Mutational analysis of a minibinder against a TIGR00725 family protein

The target is a TIGR00725 family protein, or possibly one domain of it. Its binding site combines an exposed strand edge, a neighbouring patch of valine and isoleucine side chains, and a largely polar rim of helix and loop residues.

Target sequence: MQVAVVGAGEYEETRCNLAREVGRKIAEHGHVLITGGLGGVMEAASEGAREAGGVTVGILPGEKETANRYVSVSIGTGMGHGRNAVIVRSADAVIALPGLYGTLSEIALALKMDKKVIDLGDWNVDGMLKAESPEEAILLAEGKAEARKE

Starting binder, 71 residues: GRSPPVDPNARRLRVFVLEAGESPDEPMRFEVYYPGDGVSLRRTLRIVRRILSRNFAYVEIEPDPDALDDN

The predicted pose of the binder on its target:
């Protein structure tokens, strides 16, 4: 599968530790990680996936922008905020960690596109699937766990 | 910001895309980077095409001859 991870671009220890574990489990389950390719949650998820030998894709807002060091394949779009739609449309499932307006926009786009959107960020937006752990989030993405809809 | 460091092992592809129904006069240009020592060109092309074909009606990949021949 292609699994997108979305969340805050700013570093914070708790959410980045969570993101790293999510990234690791995506790779362990043989999936491709998609992120925005920048910092914070995006970088931590990419780090975790790389540590597990996974492929990481970064879809960047700038055309010639350099992705974080853990991205295997980077796509410089030059679309600015419009790149969020590319991330979401590319994904088979979206896992949302804590974040701000950029993450909220990705959640909203994903829900509008009828994508599976897993809540690991206490978002509590109607239509998301609540997960209590990184492992449960991946199982929900795969359709292998009972959904707790919000 | 500051320009990030360039990965000396990175290879480059240029990709041109169009939305459905858009004029082909000026396609959007994406720059794709992939590791020279990890993910093969063939695997990179497959991943990039799968991602971009979900988003755009037309995807053309222009290989950089120097990047493709770089050992």
């Amino acid at each position: 599968m292609q699994v997108a991870v979305v969340g805050a671009g700013e570093y914070e220890e708790t959410r980045c530790n969570l993101a790293r574990e999510v990234g690791r489990k995506i790779a362990e389950h043989g999936h491709v990680l998609i992120t925005g390719g920048l910092g914070g949650v995006m970088e931590a998820a990419s780090e975790g996936a790389r540590e597990a030998g996974g492929v990481t894709v970064g879809i960047l807002p700038g055309e010639k922008e350099t992705a974080n060091r853990y991205v295997s394949v980077s796509i410089g779009t030059g679309m600015g905020h419009g790149r969020n739609a590319v991330i979401v449309r590319s994904a088979d499932a979206v896992i949302a960690l804590p974040g701000l307006y950029g993450t909220l926009s990705e959640i909203a786009l994903a829900l509008k596109m009828d994508k599976k959107v897993i809540d690991l960020g206490d978002w509590n937006v109607d239509g998301m699937l609540k997960a209590e752990s990184p492992e449960e989030a991946i199982l929900l993405a795969e359709g292998k766990a009972e959904a707790r809809k919000e | 910001g500051r320009s990030p460091p360039v990965d000396p092992n990175a290879r480059r592809l240029r990709v041109f895309v169009l939305e459905a129904g858009e004029s082909p006069d000026e396609p959007m240009r994406f720059e794709v980077y992939y590791p020279g020592d990890g993910v093969s060109l063939r695997r990179t092309l497959r991943i990039v095409r799968r991602i971009l074909s979900r988003n755009f009606a037309y995807v053309e990949i222009e290989p950089d001859p120097d990047a493709l021949d770089d050992n």

In the starting design, the binder's second strand pairs with the target backbone at Ser74 and Gly76, while its first helix covers the hydrophobic patch and reaches target Ser90 and Asp92. All structures and effects on binding are computed, not measured. Each mutant is built on and compared with the baseline, the best design so far.

The mutant T44M/R54Y weakens the modelled interaction. In the baseline, binder Thr44 rests on target Val73, and Arg54, further along the same helix, forms a salt bridge with target Asp92 and a hydrogen bond to the Ser90 backbone. Tyrosine cannot supply that charge, a plausible cost, but the mutant is not placed reliably and the two mutations cannot be separated.

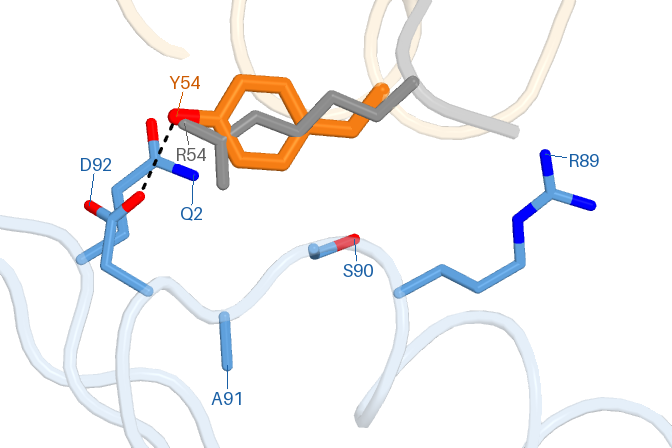
R54Y is shown with the old side chain in gray, the new one in orange, and target residues including Arg89, Ser90 and Asp92 in blue. These views use one predicted model apiece and draw its polar contacts as dashes; some don't hold up in repeat predictions, and the text doesn't count them.

With F30Y/V39H/R54K, the modelled interface deteriorates, and the binding position is uncertain. Binder Phe30 originally lies against target Ile75, Thr77 and Met79, where an added hydroxyl may be unwelcome, while binder Val39 only grazes the target. Lysine keeps the charge at position 54 but lacks the branched group that lets arginine engage several partners at once.

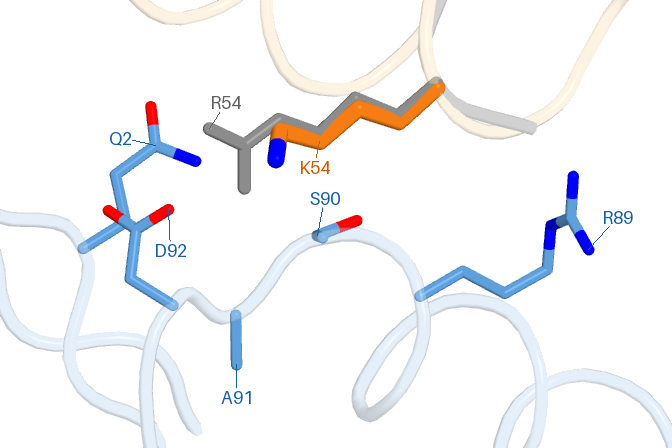
R54K is shown near target Arg89, Ser90 and Asp92.

G38H/V39I improves the modelled interface and becomes the baseline. Both positions lie in the loop after the binder's pairing strand. Where glycine had no lasting contact, His38 lies against target Arg50 and hydrogen bonds to it and to Ser72. The larger binder Ile39 reaches target Val55. Either the polar anchor or the added hydrophobic contact could account for the gain.

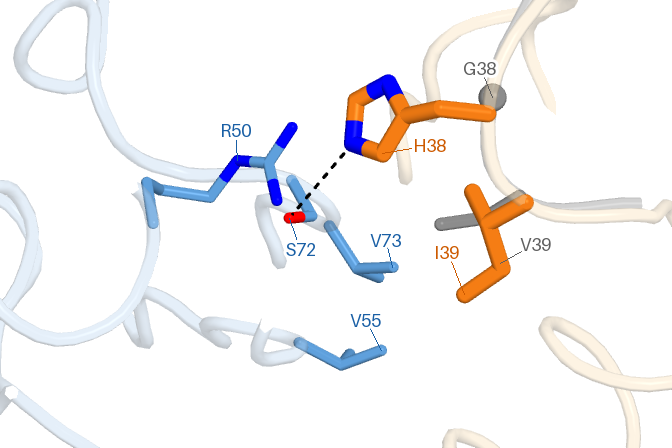
G38H and V39I are shown with target Arg50, Val55, Ser72 and Val73.

For V32I/I39V/R54P, the modelled interaction gets much weaker, and no dependable complex emerges. The mutations enlarge binder Val32, which already meets target Ile75, and shorten the side chain that reaches target Val55. Proline at binder position 54 seems the likeliest culprit, since it both removes the salt-bridging group and tends to distort helices.

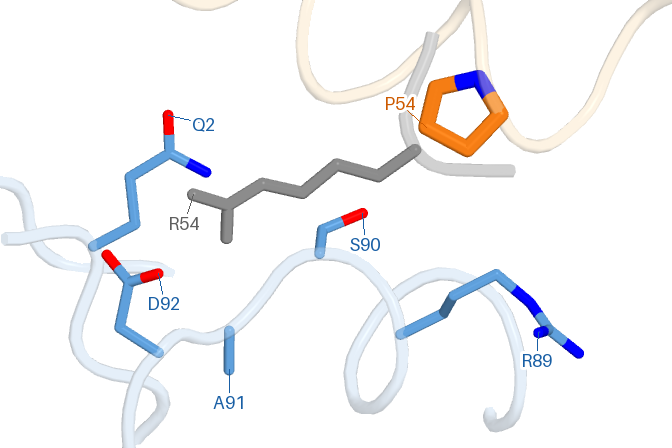
R54P is shown beside target Arg89, Ser90 and Asp92.

Y34E/R54S causes a large deterioration of the modelled interface. Binder Tyr34 only brushes target Ser72 and Val73, but glutamate brings a charge there and is less suited to a strand. Serine at position 54 is short and neutral, so it cannot replace the salt bridge to target Asp92. These explanations are tentative because the mutant's placement is unreliable.

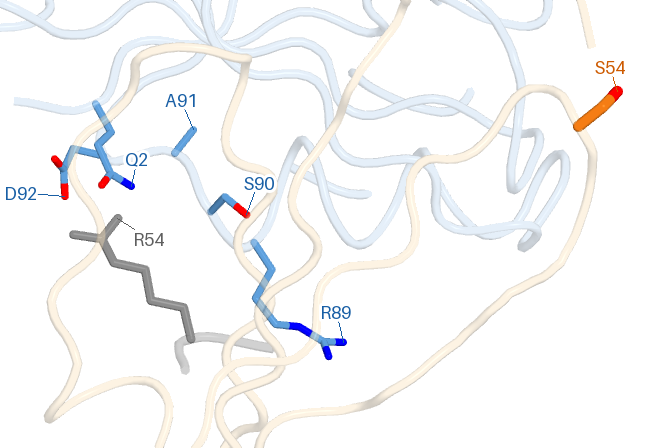
R54S is laid onto the earlier design's pose, near target Ser90 and Asp92.

The modelled interaction gets stronger with P5A/P35A, and both mutations are carried forward. Binder Pro35 sits against target Ser72 but has no amide hydrogen to donate. Ala35 forms a backbone hydrogen bond with that serine, extending the strand pairing, which probably explains the gain. Binder Ile39 also picks up target Val73, whereas position 5 loses its contact with target Thr66.

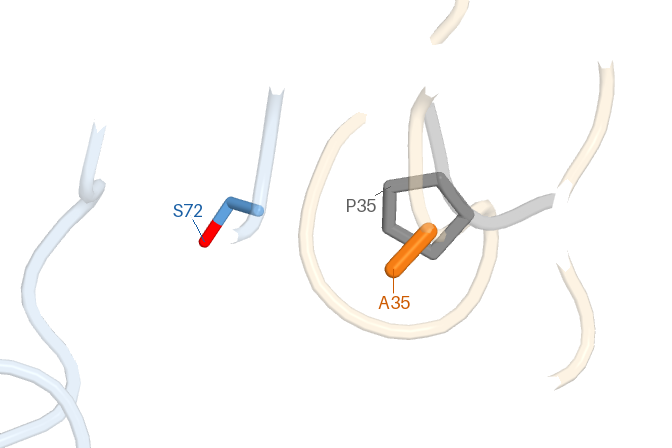
P35A is shown with target Ser72.

P4L/L45M/I47L leaves the modelled interface about the same and is not retained. Binder Leu4 gains contact with target Val71, Ser72 and Val73, Leu47 settles onto target Val32 and Val57, and Met45 stays out of the interface. Losses elsewhere may offset these gains: binder Ile51 parts from target Ile75 and Ser90, and binder His38 loses its hydrogen bond to target Arg50.

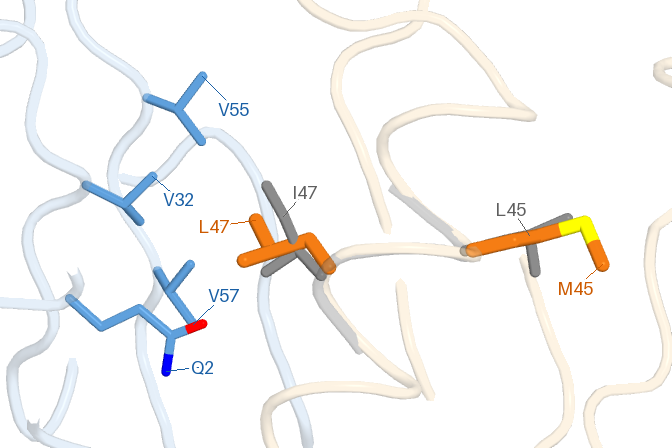
I47L and L45M are shown with target Gln2, Val32, Val55 and Val57.

P4L/E19R/G36R strengthens the modelled interaction and gives the next baseline. Unlike the proline it replaces, Leu4 in the binder's N-terminal loop lies against target Glu65 and Val71 and makes a backbone hydrogen bond to Glu65. Binder Arg19 only skims target Met79, Arg36 finds no steady partner, and a backbone hydrogen bond between binder Arg54 and target Arg89 is lost. Anchoring of the N-terminus is a plausible cause, although P4L also occurs in the preceding neutral mutant, so the arginines may contribute.

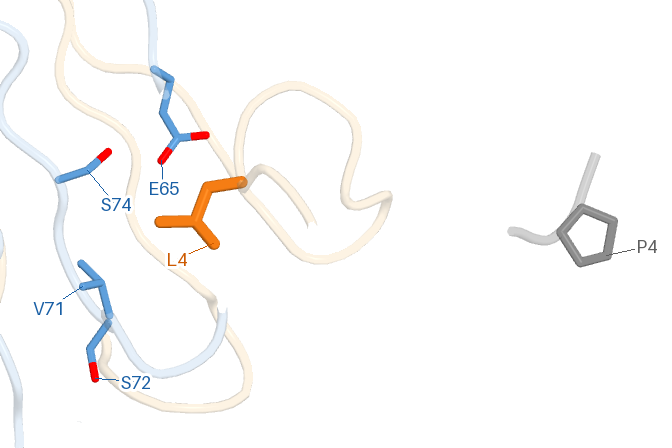
P4L is shown near target Glu65, Val71 and Ser72, with the old binder laid onto the new pose.

With A5V/E31P/N55G, the modelled interface deteriorates sharply, and the binder cannot be placed with confidence. In the baseline, the backbones of binder Ala5 and Glu31 hydrogen bond to target Glu65 and Gly76, respectively. Binder Asn55 contacts target Val86 and Arg89 and hydrogen bonds to Ser90. Proline probably disrupts the strand pairing, while glycine removes the side chain that fastens this end of the helix.

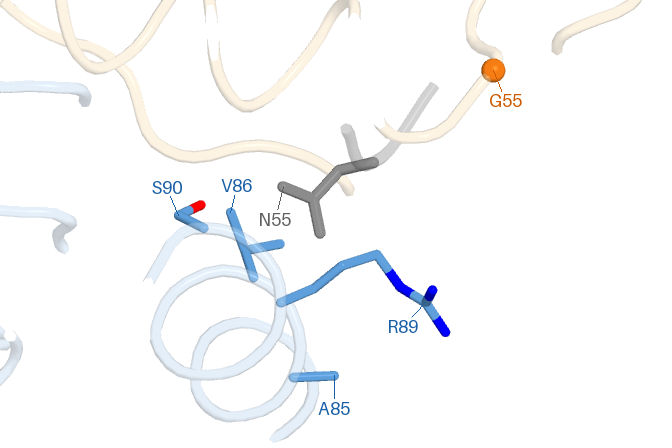
N55G is laid onto the earlier design's pose, beside target Val86, Arg89 and Ser90.

E31Y/T44D/R50S/N55L makes the modelled interaction far weaker, with no trustworthy binding position. On the binder helix, Asp44 would put a charge against target Val73, Ser50 may fall short of target Gln2, and Leu55 cannot make a side-chain hydrogen bond to target Ser90. Binder Tyr31 could in principle keep the backbone pairing, but no single mutation can be blamed or cleared.

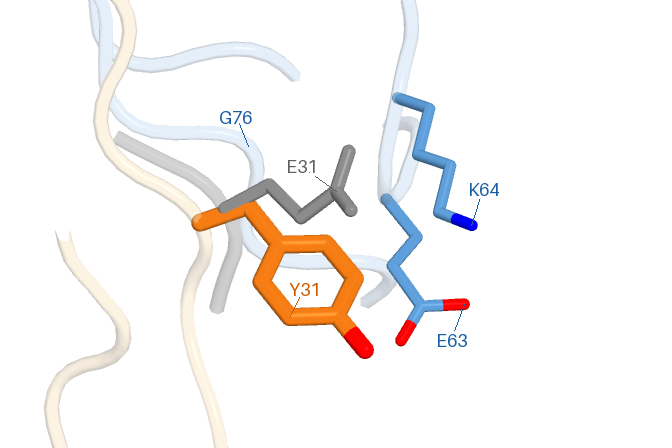
E31Y is shown with target Glu63, Lys64 and Gly76.

The modelled interface deteriorates greatly with S3A/F30A/R50F/R54Y. The alanines remove the binder hydroxyl that bonds to target Glu65 and the ring that covers target Ile75, Gly76 and Thr77. Aromatic rings also replace the helix arginines facing target Gln2 and Asp92, probably a poor match for that polar rim. The mutant's own contacts are too uncertain to read.

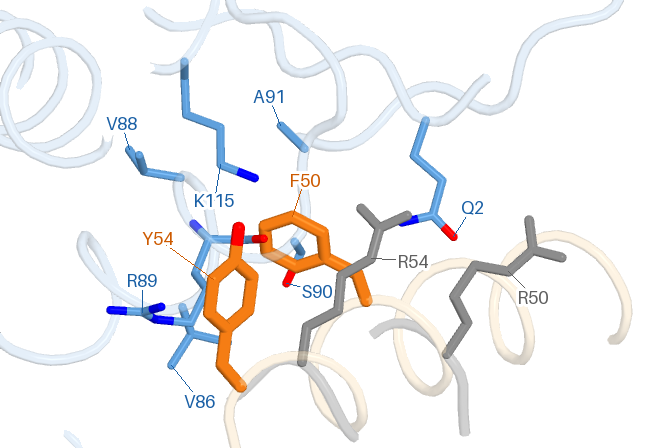
R54Y and R50F are laid onto the earlier design's pose, near target Gln2, Arg89, Ser90 and Lys115.

For R2A/I51V, the modelled interaction gets weaker. Binder Ile51 reaches from the helix to target Ile34, Val57, Ile75 and Ser90, whereas valine, smaller by one carbon, retains only Ser90. Binder position 2 is peripheral before and after, so an underfilled hydrophobic patch is the likely cause.

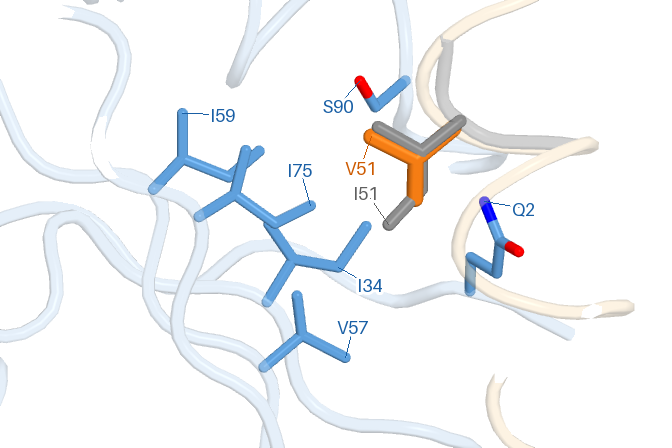
I51V is shown with target Ile34, Val57, Ile75 and Ser90.

R29L/N71Q has essentially no effect on the modelled interface, and the baseline stands. Binder position 29 only grazes target Gly76 as either arginine or leucine, and the binder's C-terminal residue has no steady contact in either form.

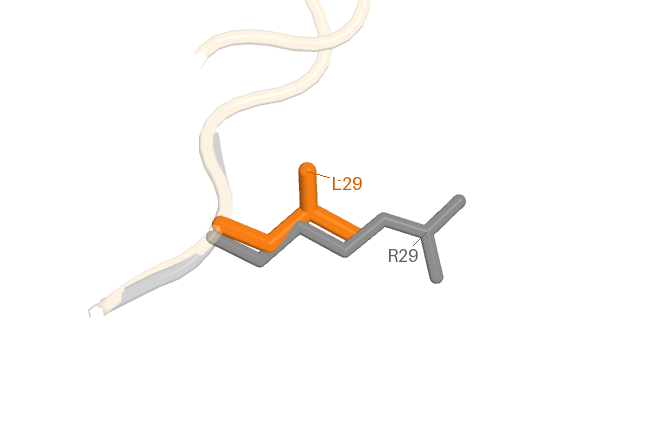
R29L is shown, with no target residue close enough to be drawn.

With R29L/S40R/I47L/D66A, the modelled interface improves, and all four mutations are kept. Binder Ile47 only skirts the hydrophobic patch, while leucine, which branches further from the backbone, fits against target Val32 and Val57. The other positions gain no contacts. I47L is therefore the visible candidate, but it is not isolated here and also occurs in an earlier neutral mutant.

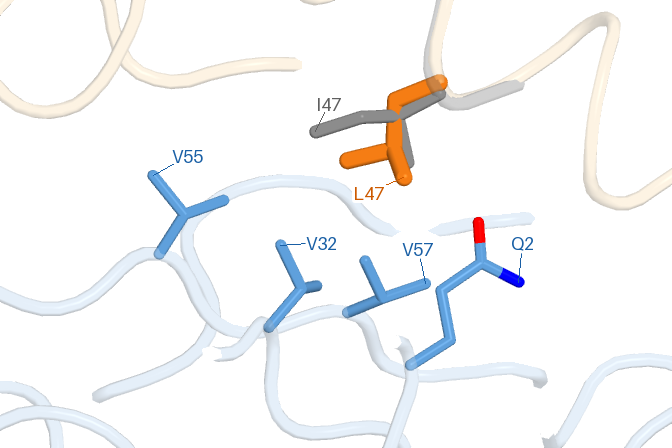
I47L is shown with target Gln2, Val32, Val55 and Val57.

The modelled interaction is about unchanged by D25E/E62V/D69E, which is not adopted. These positions lie in a binder loop, the third strand and the second helix, respectively, and none engages the target steadily before or after mutation.

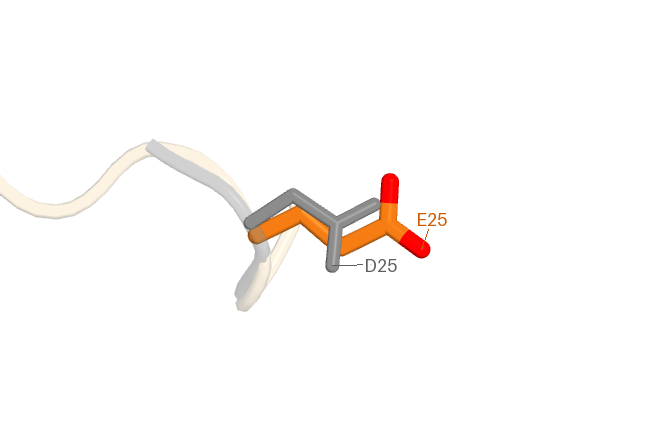
D25E is shown, with no target residue near enough to appear.

A35P/H38Q weakens the modelled interaction. Restoring binder Pro35 removes the backbone hydrogen bond to target Ser72, and binder Gln38 keeps a hydrogen bond to target Arg50 but lets go of Ser72. Binder Ser3 and Leu4 also lose their hold on target Glu65. Together with the earlier gains at positions 35 and 38, this suggests that bonding to Ser72 matters.

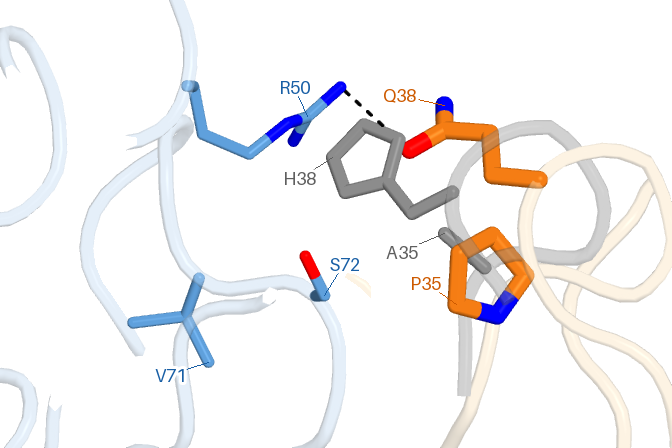
H38Q and A35P are shown with target Arg50, Val71 and Ser72.

With R2Y/F30W/F56Y, the modelled interface deteriorates severely. Binder Trp30 gives up the phenylalanine's contacts with target Ile75, Gly76 and Thr77 and merely brushes Met79, while both new tyrosines lose the faint contacts of their predecessors. The binder shifts, and its N-terminal loop releases target Glu65. The indole may be too bulky for this site, although its effect is not tested alone.

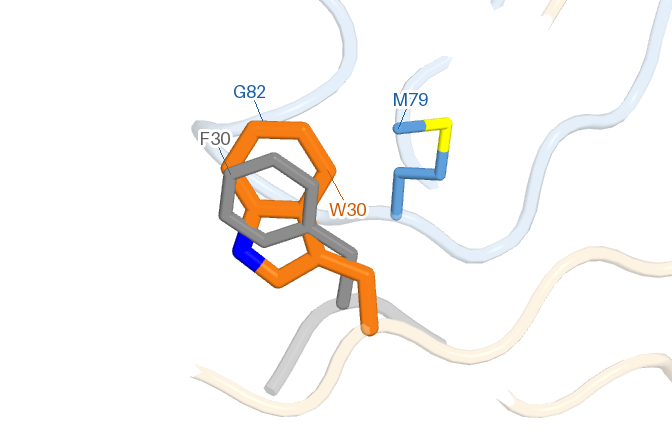
F30W is shown near target Met79 and Gly82, with the old binder laid onto the new pose.

The best design carries P4L/P5A/E19R/R29L/P35A/G36R/G38H/V39I/S40R/I47L/D66A. Its modelled interaction is much stronger than that of the starting design, and its interface is predicted with confidence.

Final sequence: GRSLAVDPNARRLRVFVLRAGESPDEPMLFEVYYARDHIRLRRTLRLVRRILSRNFAYVEIEPDPAALDDN

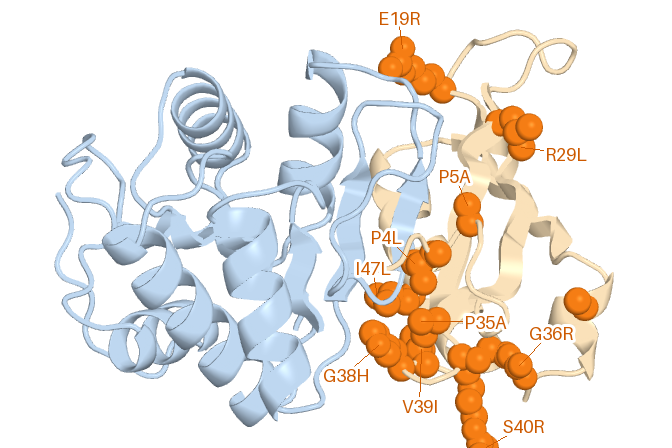
The final complex is shown with the target in pale blue, the binder in pale orange, and side chains that differ from the start as orange spheres.

The predictions favor a binder strand that pairs with target Gly76, Ser74 and Ser72 through positions 31, 33 and 35, with Phe30 and Val32 covering target Ile75. In the following loop, they favor a hydrogen-bonding histidine at 38 for target Arg50 and Ser72, and an aliphatic side chain at 39 for target Val55 and Val73. An N-terminal loop bonded to target Glu65 appears to add support. On the binder helix, the preferred arrangement sets Thr44 against target Val73, fills the patch around target Val57 with Leu47 and Ile51, and offers polar Arg50, Arg54 and Asn55 to target Gln2, Asp92 and Ser90, respectively. Every mutant lacking Arg54 fares worse in the models, although each also carries other mutations. With the same caveat, the predictions argue against proline at 31 or 35, replacing Phe30, shortening Ile51 and removing the polar side chain at 55.